A binder for this site has to cover exposed hydrocarbon while also accommodating the polar groups around it. The target, an amidoligase family protein from Paenibacillus, presents helices bearing aliphatic and aromatic side chains, with charged residues and loop backbone close by. The binder is a nanobody, and both chains are numbered sequentially, without an antibody numbering scheme. All structures and binding effects described here are computed, not measured.

Target sequence: MAIGFRDLTFGVEIEFSGITREHAAQILVKVFGTTFARFGGWDNEEFHIPDPQDRIWKVEKDGSVDAARKEGNTVIPATDDYKCEMVSPILEYPDLPILLGVVEALKWSRNVARLLLRGIIGVQRVLPLRFLA

Starting nanobody: QVQLVESGGGLVQPGGSLRLSCVASGFTDDISSTNWFRQAPGKEREFVAGVLQIGGFAYYADSVKGRFTVSRDDAKNTVYLQMNSLKPEDTGVYYCKRYDDSSGKPLWGQGTQVTVSS

Backbone model:
Amino acid sequence: MAIGFRDLTFGVEIEFSGITREHAAQILVKVFGTTFARFGGWDNEEFHIPDPQDRIWKVEKDGSVDAARKEGNTVIPATDDYKCEMVSPILEYPDLPILLGVVEALKWSRNVARLLLRGIIGVQRVLPLRFLA
Amino acid sequence: QVQLVESGGGLVQPGGSLRLSCVASGFTDDISSTNWFRQAPGKEREFVAGVLQIGGFAYYADSVKGRFTVSRDDAKNTVYLQMNSLKPEDTGVYYCKRYDDSSGKPLWGQGTQVTVSS
């Protein structure tokens, strides 16, 4: 049996600033209709947000993002709690609508800045493909 | 005040259909999803289906895919759950759930009973 693109699993990382990690977690809570659990210390807080299928989305600190916030129409430097990375769970092709909804919700926050999407496709980051083994 | 009200439950034979409604009122945010859960006697509430407010994407538990459809009517502030090909294991109280921004917590409706029995 041939394995098509729709049979693969993947993970997504979205790096951004403009809002705090807690604010981003609250956006995900609203999107999924769940709650979040808070982990880590003062400068290294991360948030775990279950989706409706109990898969965990994470919002954590990303050191590569330059912290920023918006003041009116101007983007200025901000504190480390504005260094955001959302990390998806292992996703399958039918999950794309959920991912798009999350991206759109982050964009609806007019304060989000420096948003960068990275996709990761492969067996090392996701469950192995049975037909390739 | 914020409120979720479910309706449309009832007694139906296996293979039958029901359409549930969840009417929302008093909510002030525009990004919160509405989700359906169900609870059989003696069991925990389990996720059934939901629809994102942004984009309108629907998602389903594996046990109901292909049989249930969620939709919404924004003019009526209502989310629907169309249940087809019902099985006895679908029996339970069906709740809708939505994040309530004013309280900072999820809000549950009172529930509507669905019974699938011959």

Each mutant is built from the reference, the best design so far, and compared with it. The starting nanobody is the first reference.

The first mutant is F57→W, in CDR2, where the phenylalanine rests on the target's P97, L100 and G101. Predicted binding is essentially unchanged, so the reference stays. Tryptophan keeps P97 and L100 but loses G101, while the binder's P106 gains contact with the target's G33 and T34. A larger ring seems to fit without adding much.

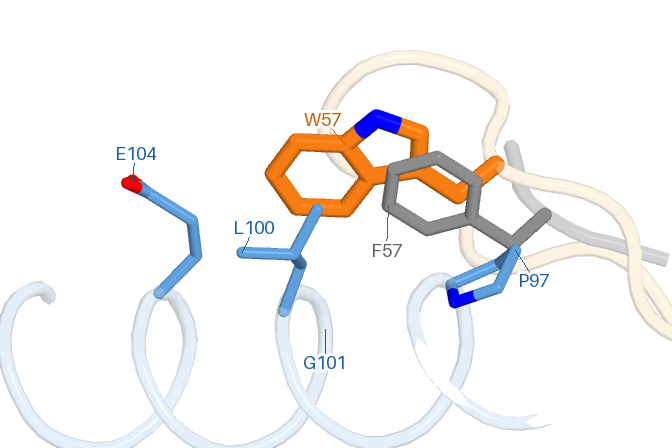
F57→W beside the target's P97, L100, G101 and E104, with the old side chain gray, the new one orange and target residues blue. These views use one predicted model apiece and draw its polar contacts as dashes; the text follows the consensus of the predictions, so the two can differ.

In CDR1, I31→S replaces an isoleucine that leans on the target's K30. The mutation is computed to be unfavorable, and the mutant has no reliable placement on the target. Lysine has a long hydrocarbon stem, which a small, polar serine probably covers poorly.

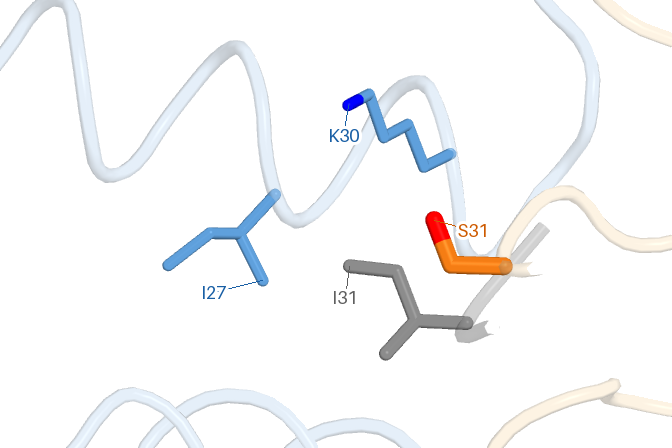
I31→S with the target's I27 and K30.

Nearby, the binder's S33 forms a backbone-to-backbone hydrogen bond with the target's K30 and also bonds to the backbone of V31. With S33→D, the nanobody is predicted to bind more weakly. Its position becomes uncertain, perhaps because a carboxylate is hard to accommodate so close to backbone carbonyls.

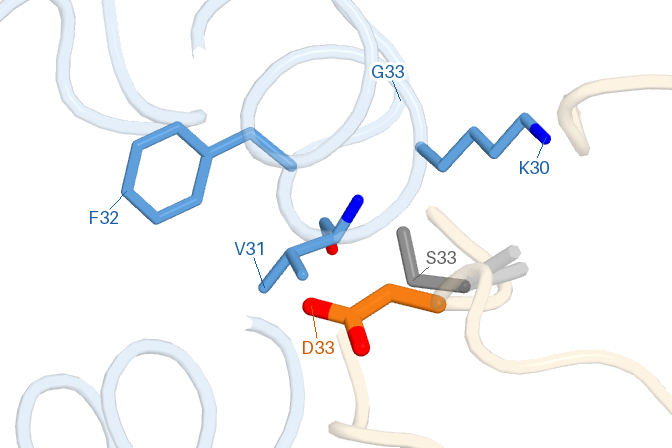
S33→D with the target's K30, V31, F32 and G33.

The next mutant pairs S33→R, at that same hydrogen-bonding serine, with L52→R, at a CDR2 leucine touching the target's G101. The predicted effect is negative, and no convincing complex emerges. Either arginine could bring too much bulk and charge into the interface, but their effects cannot be separated here.

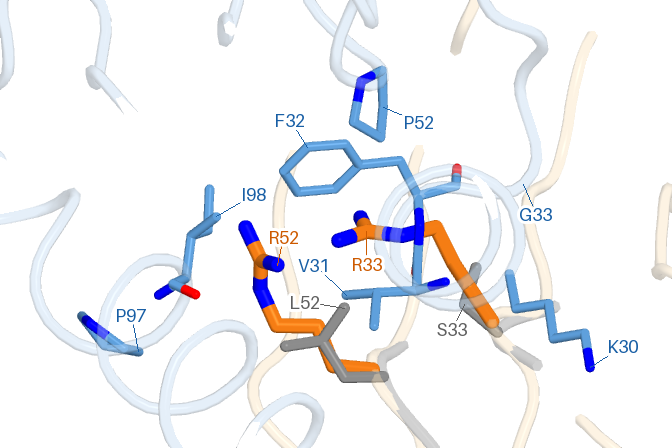
S33→R and L52→R, overlaid on the earlier design's pose, with the target's K30, V31, F32, G33, P52, P97 and I98.

L52→I exchanges the leucine against the target's G101 for its isomer. This is predicted to boost binding greatly, and the mutant becomes the reference. Isoleucine keeps G101 and also reaches the target's V31 and I98, bridging two helices. The binder's F57 picks up the target's E104, while P106 loses the target's T35. Since size and greasiness hardly change, shape is the likely explanation: branching nearer the backbone seems to suit this hydrophobic patch.

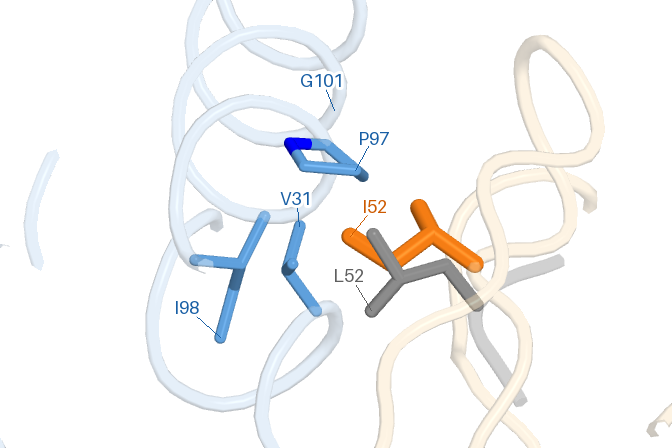
L52→I with the target's V31, P97, I98 and G101.

S32→G and S33→W come together in CDR1, where S32 only grazes the target's K30 and S33 bonds to the backbone of K30 and V31. The pair is computed to be strongly unfavorable, leaving the binding mode unresolved. Tryptophan may crowd the close approach of the backbones, though glycine could also loosen the loop.

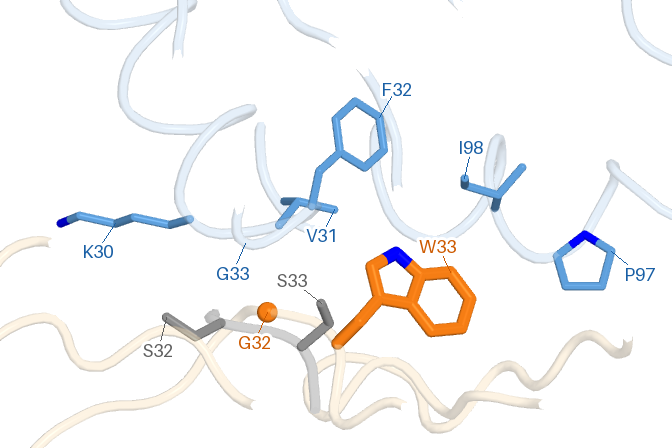
S33→W and S32→G with the target's K30, V31, F32, G33, P97 and I98.

In CDR3, D101→E lengthens an aspartate that forms a salt bridge with the target's K30. The predicted effect is neutral, and the reference keeps aspartate. Glutamate preserves the bridge and also lies against the lysine, whose flexibility probably lets it meet an acid of either length.

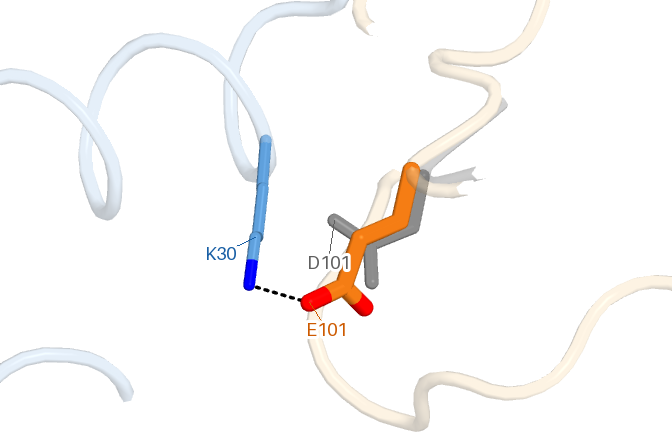
D101→E with the target's K30.

I31→F puts a ring in place of an isoleucine that, in the current reference, touches the target's I27, K30 and W108. This mutant is predicted to bind more weakly. Phenylalanine keeps W108 and reaches A105 but gives up I27 and K30, and a new salt bridge from the binder's D29 to K30 does not make up the difference. Taken with the serine result, this suggests a need for a medium-sized aliphatic side chain.

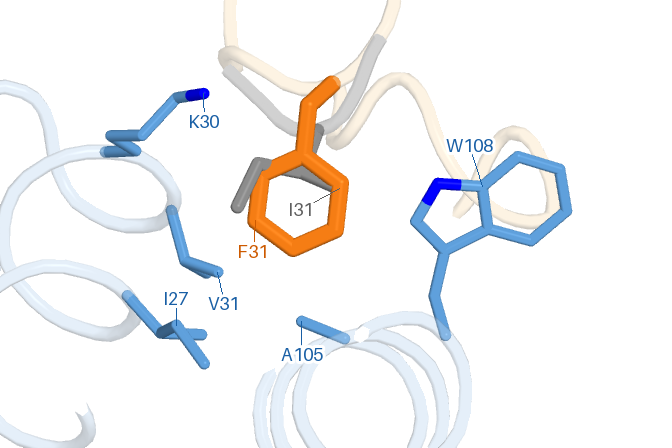
I31→F with the target's I27, K30, V31, A105 and W108.

Another mutant combines S33→D with N35→Y. The binder's S33 bonds to the target backbone at K30 and V31, and its N35 continues the pattern at F32. The predicted effect is strongly negative, with no dependable docking arrangement. Aspartate was already unfavorable alone in the starting design, and tyrosine may add to the cost by removing the asparagine's hydrogen bond, but its share is unknown.

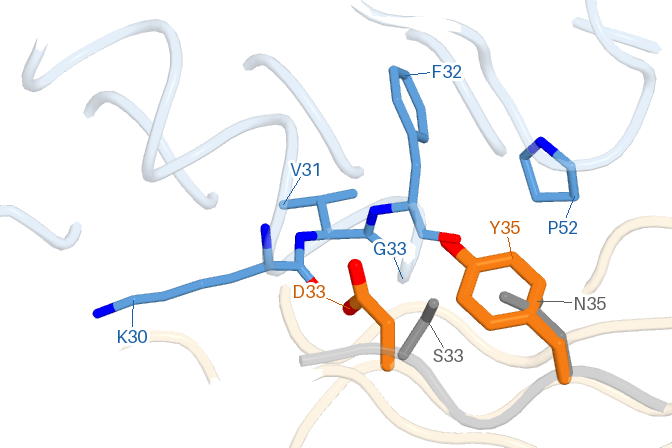
N35→Y and S33→D, overlaid on the earlier design's pose, with the target's K30, V31, F32, G33 and P52.

F57→D substitutes an acid for the ring lying across the target's P97, L100, G101 and E104. It is predicted to diminish binding sharply, and the nanobody no longer settles into a clear position. Aspartate would leave much of this nonpolar surface uncovered and might be repelled by E104.

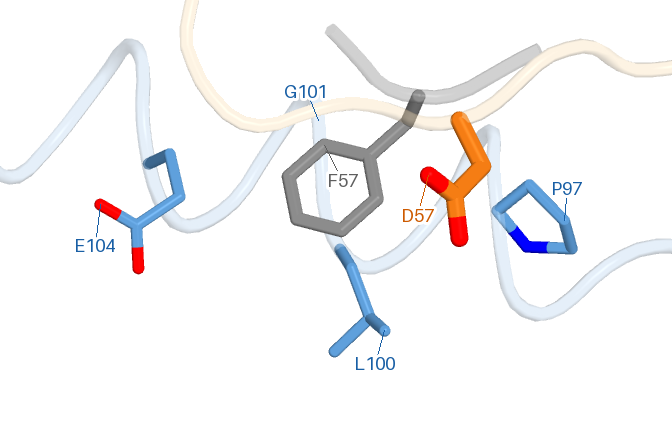
F57→D with the target's P97, L100, G101 and E104.

The same ring changes in F57→M, joined by P106→S at a CDR3 proline that lightly brushes the target's G33 and T34. Together they are computed to be unfavorable. Methionine holds P97 and L100 but loses G101 and E104, while serine hydrogen-bonds to the backbone of the target's G33. A flexible chain may cover the helix less well than a ring, although losing the rigid proline could matter too.

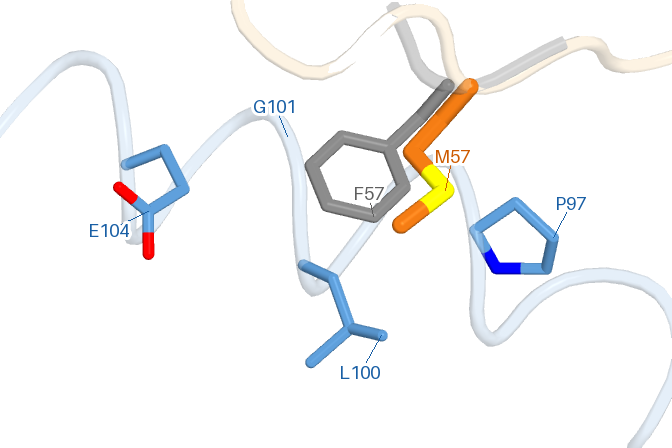
F57→M with the target's P97, L100, G101 and E104.

I52→R alters the isoleucine nestled among the target's V31, I98 and G101. The nanobody is predicted to bind far more weakly, and its orientation is unclear. Arginine probably fits badly because it forces a long, charged side chain into nonpolar surroundings.

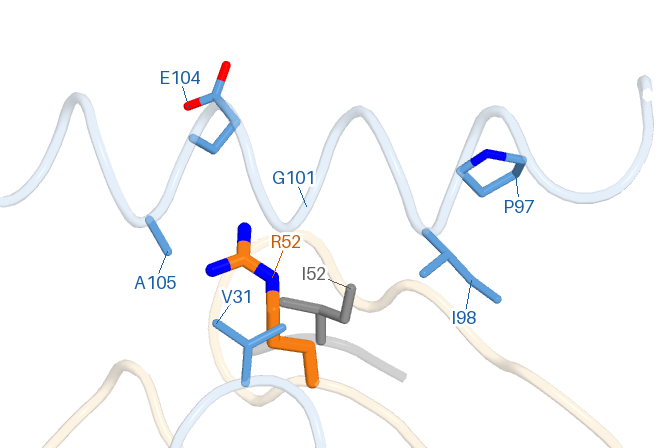
I52→R with the target's V31, P97, I98, G101, E104 and A105.

Q53→S and A58→T both fall in CDR2. The binder's Q53 has no lasting contact with the target, and A58 only skims the target's P97. The predicted effect is positive, and both mutations enter the reference. Serine likewise makes no consistent contact and threonine still just skims P97, so the contacts do not explain the gain, and neither mutation can be credited alone.

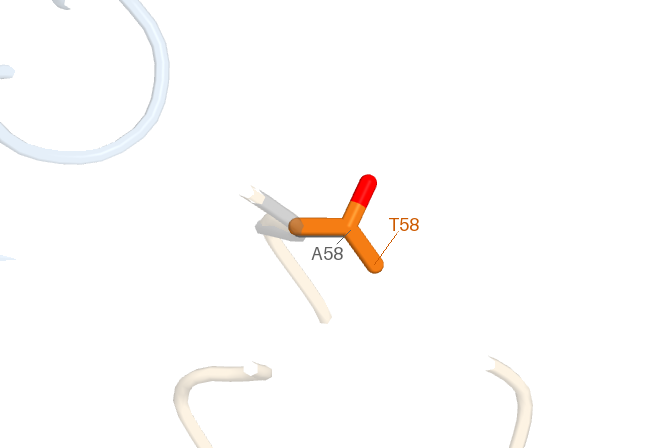
A58→T, with no target residue close enough to be drawn.

S33→I places a branched hydrocarbon at the serine bonded to the target backbone at K30 and V31. It is computed to be highly unfavorable and yields no trustworthy pose. Since this replacement carries no charge, bulk looks like a problem in its own right at this position.

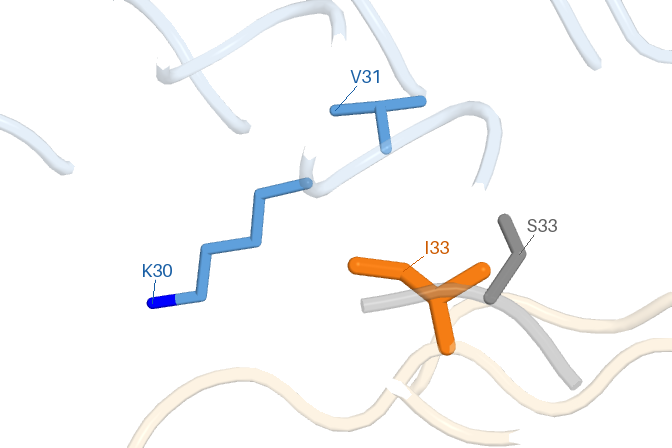
S33→I with the target's K30 and V31.

Next come I54→M and P106→N. The binder's I54 sits against the target's E104, A105 and W108, and in this reference P106 lies along the target's G33, T34 and T35. The combination is predicted to diminish binding substantially. Methionine keeps the same partners, while asparagine touches G33 and bonds to the backbone of T34 but loses T35. Elsewhere, the binder's F37 parts from the target's P52, and F57 from E104. Replacing two constrained residues with flexible ones may disturb the wider fit, though either could be responsible.

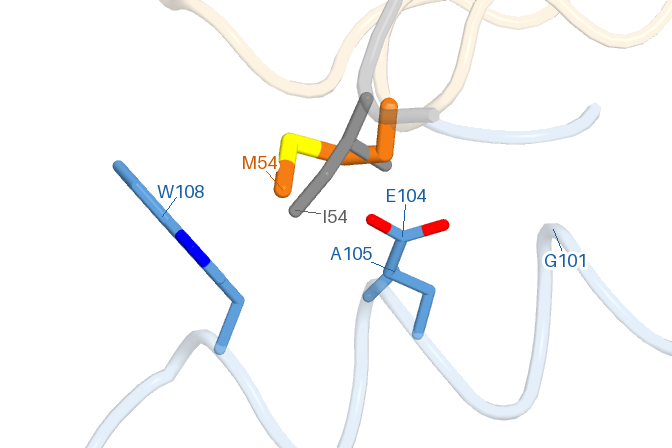
I54→M with the target's G101, E104, A105 and W108.

I52→F tries an aromatic ring where isoleucine meets the target's V31, I98 and G101. The predicted effect is negative. Phenylalanine touches the same residues, but the binder's S33 loses its backbone-to-backbone bond with the target's K30, S32 bonds to the K30 backbone instead, and I54 loses the target's A105. The larger ring seems to push its neighbors out of place.

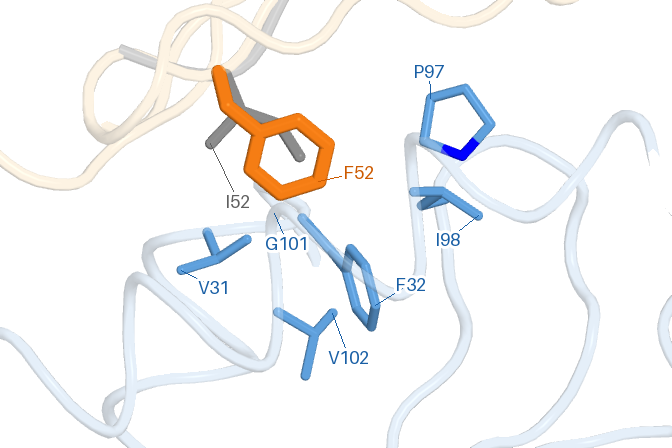
I52→F with the target's V31, F32, P97, I98, G101 and V102.

S33→G removes the side chain of the serine that bonds to the target backbone at K30 and V31. The mutant is predicted to bind more tightly and becomes the reference. Glycine makes backbone-to-backbone hydrogen bonds with both residues, although the binder's I52 loses contact with the target's I98. Its small size and conformational freedom probably let the main chains pair more closely, consistent with the poorer showing of every mutant carrying a larger residue here.

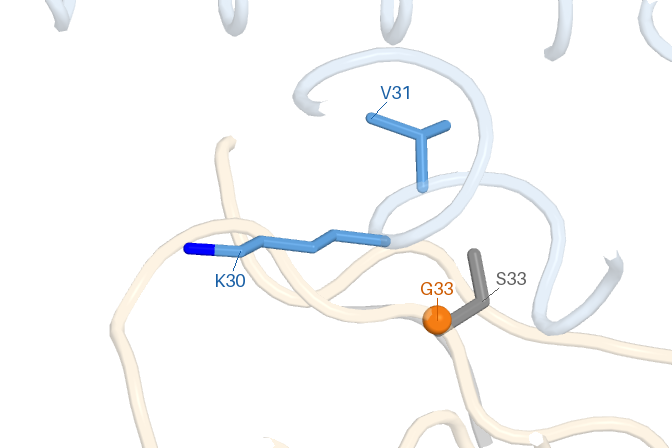
S33→G with the target's K30 and V31.

D101→G removes the binder's side chain that forms the salt bridge with the target's K30. This is computed to be very unfavorable, and the modelled complex becomes uncertain. Because glutamate was tolerated, the lost negative charge is the likely cause, though extra flexibility in CDR3 may contribute.

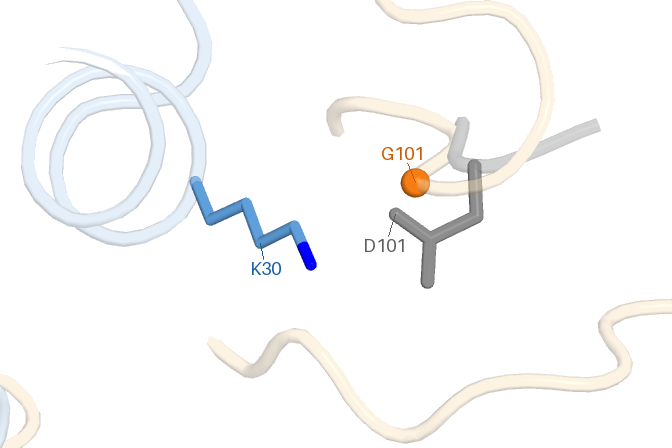
D101→G, overlaid on the earlier design's pose, with the target's K30.

The best design overall carries S33→G, L52→I, Q53→S and A58→T. It is predicted to bind much more tightly than the starting nanobody, and its interface is modelled with confidence.

Final nanobody: QVQLVESGGGLVQPGGSLRLSCVASGFTDDISGTNWFRQAPGKEREFVAGVISIGGFTYYADSVKGRFTVSRDDAKNTVYLQMNSLKPEDTGVYYCKRYDDSSGKPLWGQGTQVTVSS

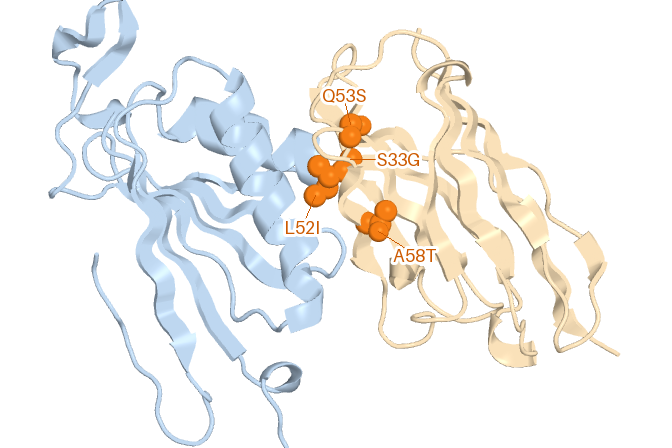
The whole final complex, with the target pale blue, the binder pale orange and side chains that differ from the start as orange spheres.

For this target, the predictions favor close backbone pairing flanked by well-fitted hydrophobic side chains. Along the target's K30 to G33, they favor glycine at binder position 33, with N35 and K97 supplying further hydrogen bonds to the target backbone. The target's K30 is best served by an acid at binder position 101, either aspartate or glutamate, and by isoleucine at 31, which also reaches the target's I27, A105 and W108.

On the helix running from the target's P97 to W108, the predictions favor isoleucine at binder position 52 and an aromatic ring at 57. The binder's I54 and P106 are worth keeping, and S53 and T58 worth including, though these changed only in pairs. The binder's F37, F47 and Y59 cover the target's P52 but were never varied. The predictions argue against anything larger than serine at binder position 33, charges at 52 or 57, phenylalanine at 31 or 52, serine at 31, and removal of the acid that meets the target's K30.